# Reshaping a minibinder's interface with a peptidase M48 domain-containing protein

The target was a peptidase M48 domain-containing protein from Pseudomonadota.

Target sequence: MKYLILIILLTLNLNAKAESVPEIADPKLNDVALAIYVEGEIVILYNPNFCNMLGPLVCKFFLAHEYGHINLGHVLTGTYSAQTDLEADCWAVKNAPLLHVQAAHQHFLKDGFMGNWPHGTGVKRAERMSYCSAF

Starting binder sequence: MSKIDRAYAAFLAAYAEAERRNLSPDEAERLFKSTVDSLIAADPDADAEDRDLLEIIRPFMELTYVRRYRRRQ

Predicted complex (target, then binder):
């Protein structure tokens, strides 16, 4: 019974944390990923070319960032700012698989050195990920 | 595989070891906090750049892994 309850709770927790929305490839998207509200539904657009350039692990972190916006209510309230981007990154750090989180952290460190991605300096983003542990 | 890649892999391995051994949160924290030190000791010929990069990732990786392990309880 203890293991069955734990397995059920872990499964329910994973499903709740992984509350997925449709993820739609848009090769013309001017971003890696973007959560939007369309016709009563939240969806995530992603650029498959940018995801291929980043690799699957880093791309999954960018998707987790958009799930951060969704779970924190930024999409429905339309609140987008440096602060809500930080909150979405921190949501991803706390909730995404560890393999994806560390791949993204490594990417931002490297990108900040030579970065030309549209989301600004990677080094500052990597540094701010360390502050997400405001416990 | 770069030095930094090995460090990222070492933290995943340490987490798997902590789970396999069913370490207490305090035991796991010591394991995670020793991971960078162990990598440095294993490669005494590492140059200053490699060491600086390891120190950059140390606080993020240690804190993230400690917190995730404690949450599994």
């Amino acid at each position: 019974m203890k293991y069955l309850i734990l397995i059920i709770l872990l499964t329910l927790n994973l499903n709740a944390k992984a509350e997925s929305v449709p993820e739609i490839a848009d090769p013309k998207l001017n971003d890696v990923a973007l959560a939007i509200y369309v016709e009563g539904e939240i969806v995530i657009l992603y650029n498959p070319n940018f995801c291929n350039m980043l690799g699957p692990l880093v791309c999954k972190f960018f998707l987790a960032h958009e799930y951060g916006h969704i779970n924190l209510g930024h999409v429905l309230t339309g609140t987008y700012s440096a602060q809500t981007d930080l909150e979405a990154d921190c949501w991803a750090v706390k909730n995404a698989p560890l393999l994806h989180v560390q791949a993204a952290h490594q990417h931002f460190l490297k990108d900040g050195f030579m970065g030309n991605w549209p989301h600004g300096t990677g080094v500052k983003r990597a540094e701010r990920m360390s502050y997400c542990s405001a416990f | 595989m770069s030095k930094i890649d090995r460090a990222y892999a070492a933290f995943l391995a340490a987490y798997a070891e902590a789970e396999r051994r069913n370490l207490s949160p305090d035991e796991a924290e010591r394991l995670f906090k020793s991971t960078v030190d162990s990598l440095i000791a294993a490669d005494p010929d590492a140059d200053a750049e490699d060491r600086d990069l390891l120190e950059i990732i140390r606080p993020f990786m240690e804190l993230t892994y400690v917190r995730r392990y404690r949450r599994r309880q």

All structures and binding effects described here were computed, and only experiments could confirm them.

## The middle of binder helix 3

The first candidate, F60L, replaced the binder's Phe60, whose ring lay against Val101, His105, Met129 and Ser130 of the target. It ranked worse than the parent sequence, meaning the best design up to that point. The leucine variant could not be placed reliably on the target. Plausibly, a smaller, branched side chain could not span two target helices as the ring had.

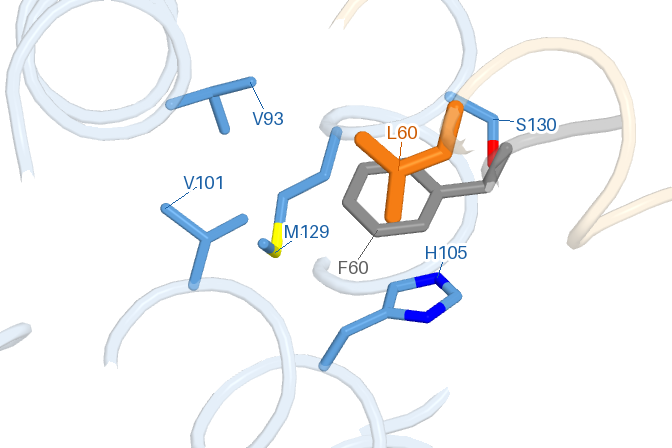
F60L beside target Val101, His105 and Met129, with the old side chain in gray, the new one in orange and target residues in blue. The close-ups each come from a single predicted structure, whose polar contacts are dashed; the text counts only contacts that most of the models share.

I57R put a long, positive side chain where the binder's Ile57 had rested on target His105. This substitution was expected to hurt binding. No dependable complex emerged, but burying a charge in place of a hydrocarbon may have been costly.

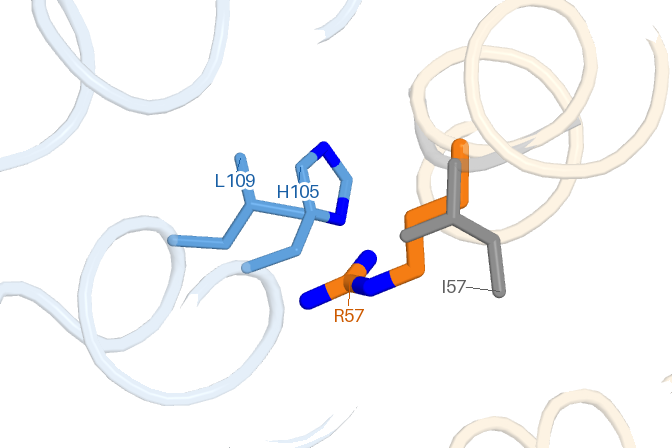
I57R near target His105 and Leu109.

## Binder helix 1 and the far end of helix 3

In helix 1, L12P changed a leucine that touched target Gln102. The result was expected to be a weaker binder, and its position on the target was uncertain. Proline lacks the backbone hydrogen-bond donor that a helix relies on, so it probably disturbed the binder's own structure.

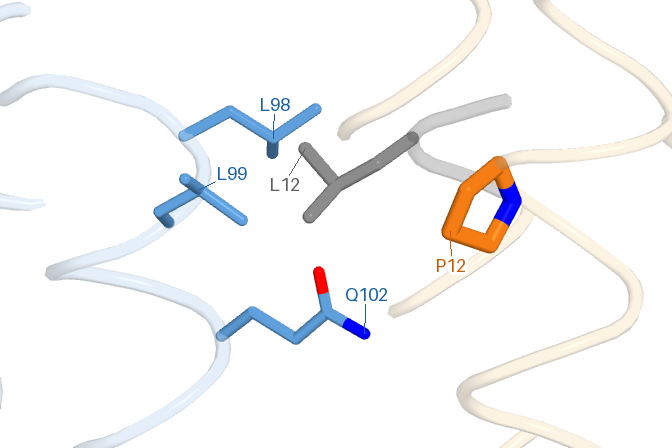
L12P facing target Leu98, Leu99 and Gln102.

Y15F+L63I took the hydroxyl from binder Tyr15, which lay on target Leu98, and reshaped binder Leu63, which met target Ser133. The pair ranked worse. With no trustworthy model of the complex and two simultaneous changes, neither could be singled out.

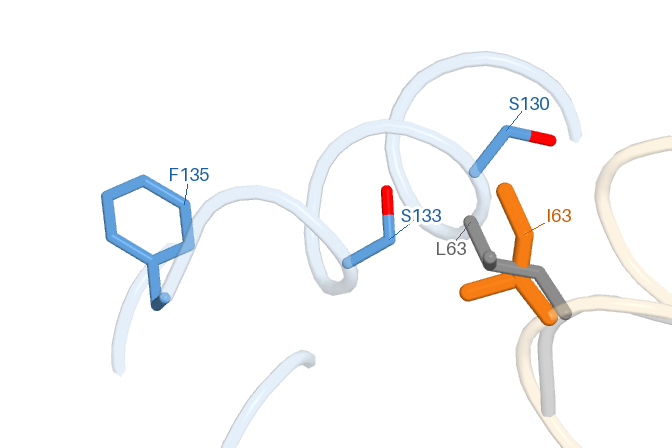
L63I alongside target Ser130, Ser133 and Phe135.

R67Q removed the charge of binder Arg67, which only grazed target Ser133 and Phe135. This candidate was expected to be a much stronger binder and became the parent sequence. Gln67 merely brushed Ser133, so its own contacts did not explain the gain. Elsewhere, binder Pro59 reached target Tyr131, while binder Phe60 gained target Gln102 and a backbone hydrogen bond to Ser130 but left Met129. Binder Met61 and Leu63 parted from target Gln102 and Ser133, respectively. Helix 3 may have settled differently without the arginine.

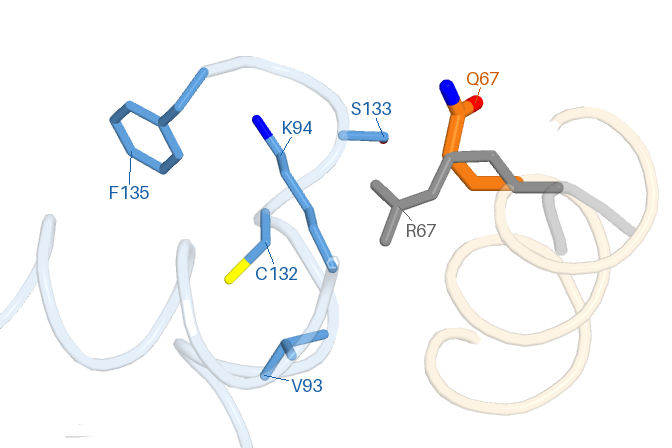
R67Q near target Lys94, Ser133 and Phe135.

Y15F was then tried alone, preserving the binder ring that leaned on target Leu98. It ranked far worse and gave no reliable binding arrangement. The hydroxyl apparently mattered, although contact with a leucine did not explain why.

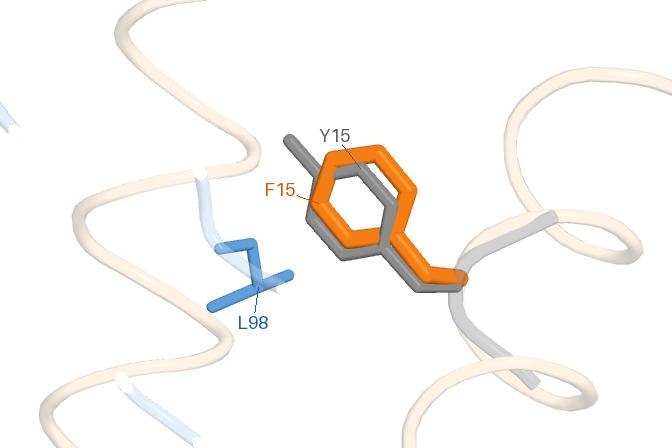
Y15F beside target Leu98, with the variant overlaid on the earlier design's pose.

## Binder Phe60 and the surface around target Tyr131

F60G removed the binder side chain that now touched target Val101, Gln102, His105 and Ser130. A much weaker binder was expected, and its placement was unresolved. Glycine probably left a cavity in the interface while also making the helix more flexible.

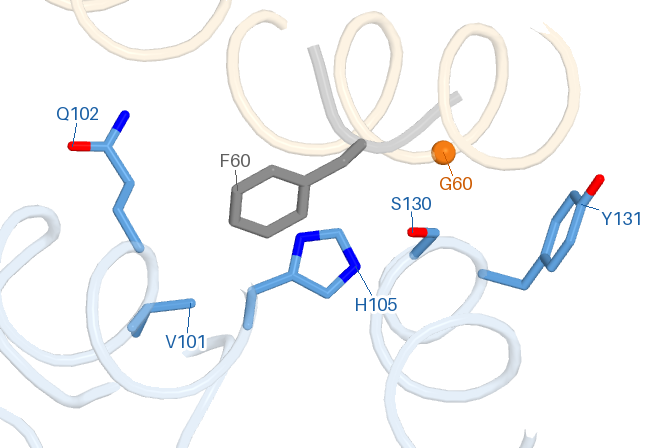
F60G opposite target Val101, Gln102, His105 and Ser130.

Y15N+L63R made two binder positions more polar: Tyr15, on target Leu98, and Leu63, which in this parent lay against target Tyr131. Together they were expected to hurt badly. No clear complex was predicted, and either the lost ring or the added charge could have been responsible.

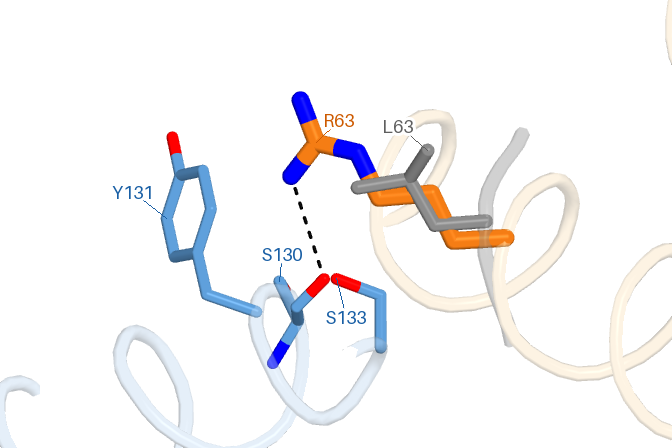
L63R next to target Ser130, Tyr131 and Ser133.

P59K+Q67A replaced binder Pro59, in contact with target Tyr131, and binder Gln67, which skimmed target Ser133. The candidate ranked far better, and both substitutions were carried forward. Lys59 lay along Tyr131 and hydrogen-bonded to it, whereas Ala67 made no lasting contact. On binder helix 1, Ile4 gained target Leu109 and Lys110, and Asp5 also met Lys110. Binder Tyr8 and Phe60 lost backbone hydrogen bonds, and binder Ile57 left target His105. Removing a mid-helix proline and adding helix-friendly alanine may both have steadied helix 3, but their contributions were not separated.

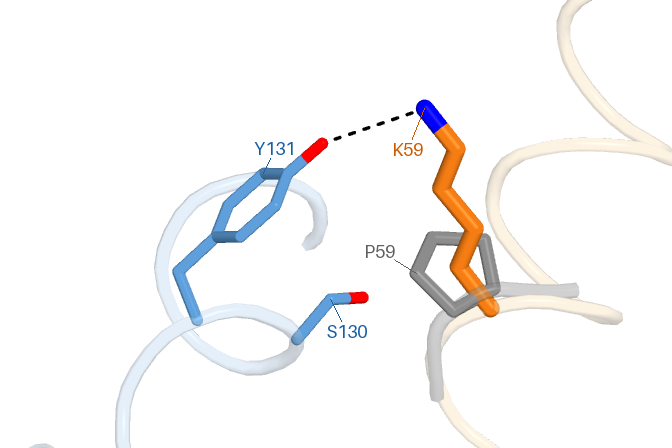
P59K beside target Ser130 and Tyr131.

## Around target His105, Gln106 and Lys110

D5S shortened binder Asp5, which formed a hydrogen bond with target Gln106 and a salt bridge with Lys110. The change was expected to hurt. Ser5 scarcely reached either partner, suggesting that aspartate's length and negative charge were useful here.

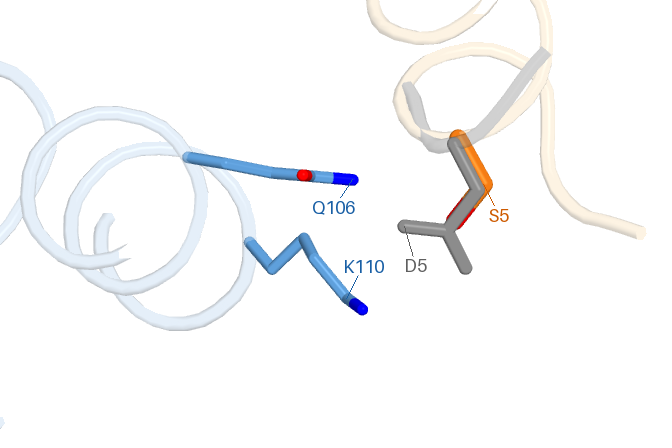
D5S facing target Gln106 and Lys110.

With I56Y, an aromatic ring replaced the binder isoleucine that rested against target Glu127. This was expected to be a far weaker binder. Tyr56 still touched Glu127, so the contacts offered no explanation, though its bulk may have fitted poorly.

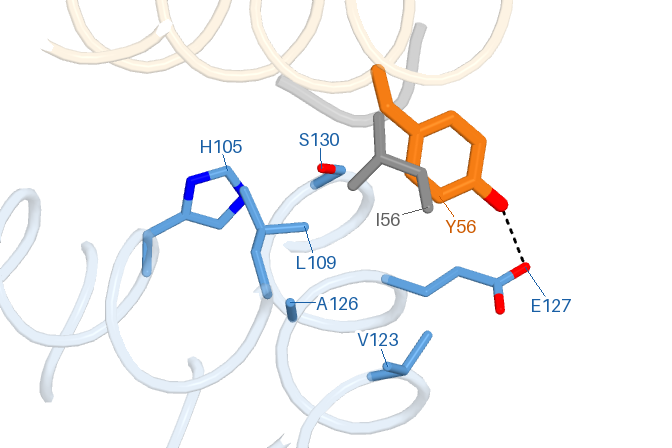
I56Y among target Leu109, Ala126, Glu127 and Ser130.

D5Y exchanged the binder aspartate that engaged target Gln106 and Lys110 for a large, neutral ring. It ranked far worse, with no convincing placement on the target. Like serine, tyrosine could not form the salt bridge, and it may have crowded the site as well.

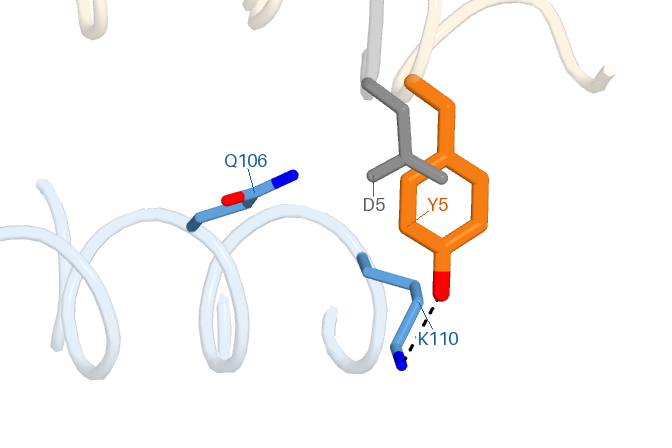
D5Y near target Gln106 and Lys110.

Y8L altered binder Tyr8, which lay across target Gln102, His105, Gln106 and Leu109 and hydrogen-bonded to His105. The substitution was expected to hurt greatly. Its contacts could not be established, but leucine offered neither a hydroxyl nor a broad face, both of which probably suited this partly polar helix surface.

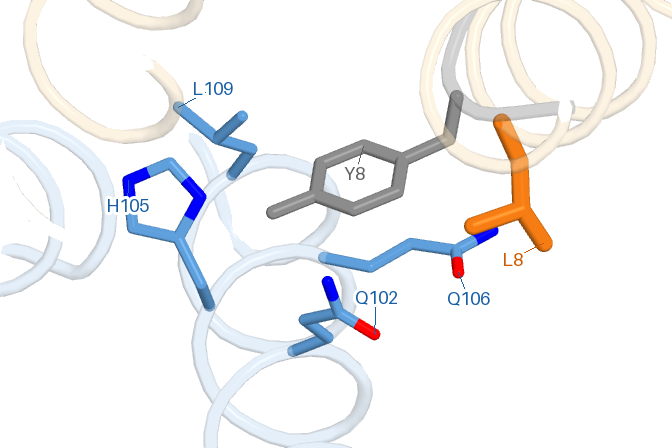
Y8L, superimposed on the earlier design's pose, with target Gln102, His105, Gln106 and Leu109.

D5E+F60L lengthened the binder acid paired with target Lys110 and shrank the binder residue touching target Val101, Gln102, His105, Met129 and Ser130. The combination ranked far worse and yielded no dependable complex. F60L had already hurt alone in an earlier parent, so it likely contributed, while the effect of glutamate remained unknown.

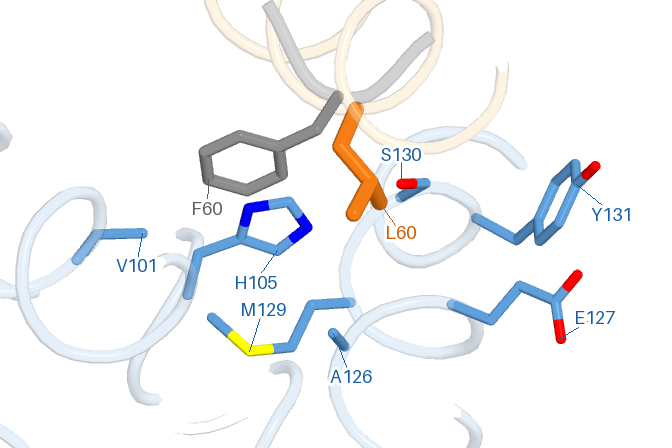
F60L, overlaid on the earlier design's pose, near target Val101, His105, Met129 and Ser130.

## Along the length of binder helix 3

L53A trimmed binder Leu53, which had only glancing contact with target Leu109 and Val123. Expected to be a stronger binder, this candidate became the parent sequence. Ala53 still only brushed Leu109, but binder Ile56 now rested on that residue, and binder Leu63 reached target Cys132. Less bulk at the edge may have let the helix sit more snugly.

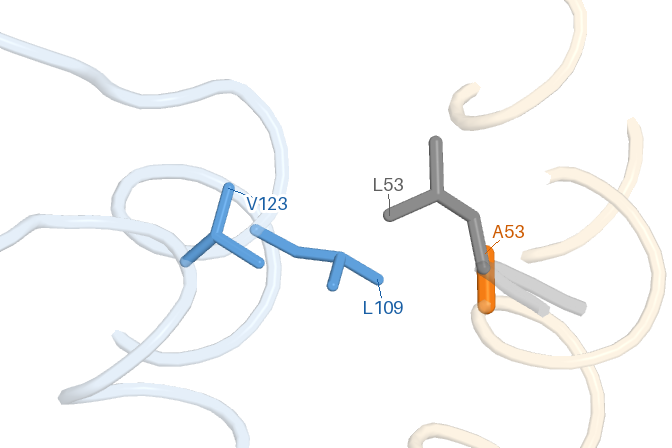
L53A beside target Leu109 and Val123.

L63F+R71D changed binder Leu63, on target loop residues Cys132 and Ser133, and binder Arg71, which hydrogen-bonded to the backbone of target Lys94. The pair ranked worse. Phe63 kept the loop contacts and added target Val93 and Ser130, and binder Phe60 and Arg68 also gained contacts, but Asp71 had no stable partner. Losing arginine's hydrogen bond may have outweighed the extra packing, although neither substitution was tested alone.

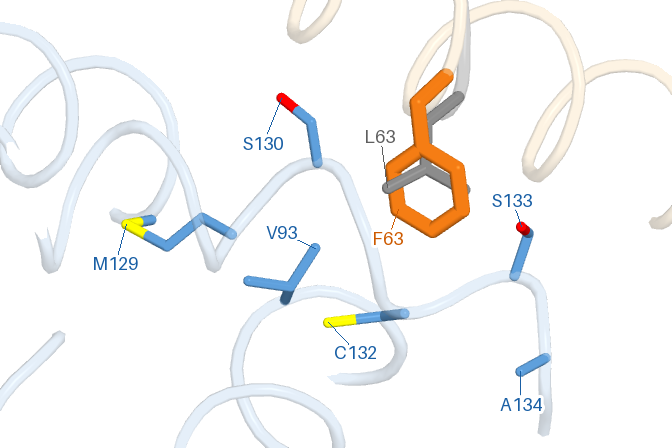
L63F among target Val93, Ser130, Cys132 and Ser133.

L63E+R71K put an acid in place of that loop-facing leucine and kept a positive charge at the position bonded to target Lys94. This too was expected to hurt. Binder Glu63 touched target Ser130 and hydrogen-bonded to Ser133. Binder Lys71 bonded to target Asn95 instead of Lys94 and came close to the target's positive Lys17, while binder Phe60 lost target Val93. Charge repulsion or the loss of leucine's nonpolar surface could have offset the new bonds.

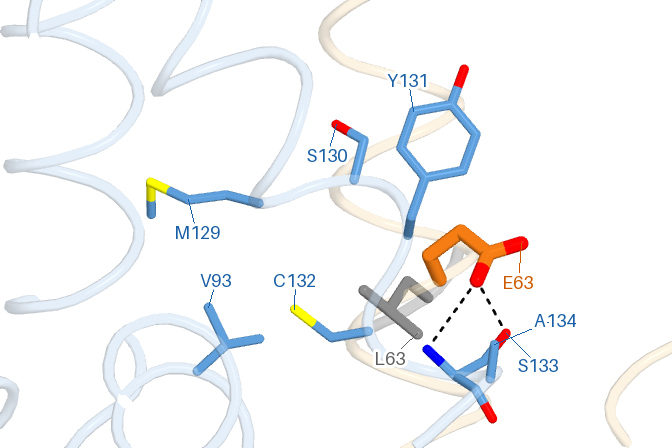
L63E next to target Ser130, Cys132 and Ser133.

I56Y was tried again in the current parent, where binder Ile56 touched target Leu109 and Glu127 and made a backbone hydrogen bond to Ser130. Once more it ranked far worse. Tyr56 retained those interactions, and binder Tyr8 gained contacts, but binder Phe60 lost target Ser130. The repeated result suggested that the site suited a compact side chain.

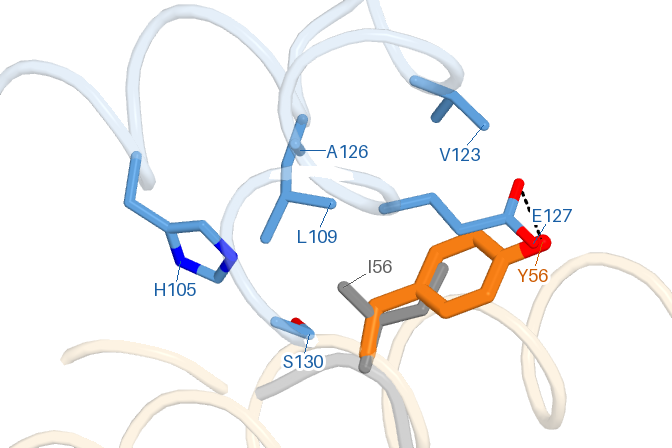
I56Y facing target Leu109, Glu127 and Ser130.

F60W enlarged the binder ring nestled among target Val93, Val101, His105, Met129 and Ser130. It was expected to give a much weaker binder. Trp60 touched the same residues, although binder Leu63 lost target Cys132. Since leucine and glycine had also ranked worse, the pocket probably favored phenylalanine's particular size and shape.

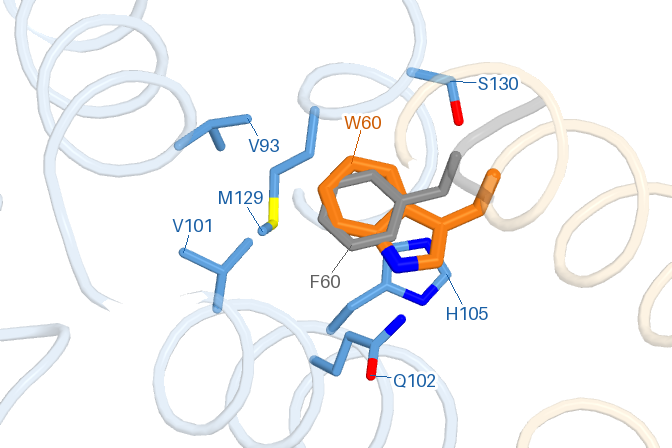
F60W surrounded by target Val93, Val101, His105, Met129 and Ser130.

## The interface as a whole

The best design carried L53A+P59K+R67A relative to the start and was expected to be a far stronger binder.

Its sequence: MSKIDRAYAAFLAAYAEAERRNLSPDEAERLFKSTVDSLIAADPDADAEDRDALEIIRKFMELTYVARYRRRQ

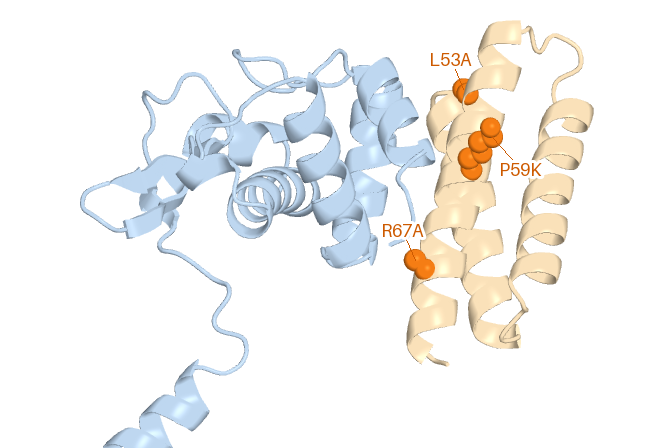
The final complex, with the target in pale blue, the binder in pale orange and side chains that differ from the start as orange spheres.

On binder helix 1, the predictions favored aspartate at position 5 for target Gln106 and Lys110, tyrosine at 8 for His105 and Gln106, and tyrosine at 15 for Leu98. Binder Ile4 and Leu12 supplied additional nonpolar packing.

On helix 3, they favored phenylalanine at 60 in the pocket between the target helices, supported by aliphatic Ile56, Ile57 and Leu63. Binder Lys59 engaged target Tyr131, and binder Arg68 and Arg71 hydrogen-bonded to the target backbone. Alanine sufficed at peripheral positions 53 and 67.

The predictions argued against proline within the helices, a larger or smaller residue at 60, tyrosine at 56, arginine at 57, and giving up the charge of Asp5 or the tyrosines at 8 and 15. They favored keeping these anchors and adjusting the residues around them, since added contacts alone did not ensure a better rank.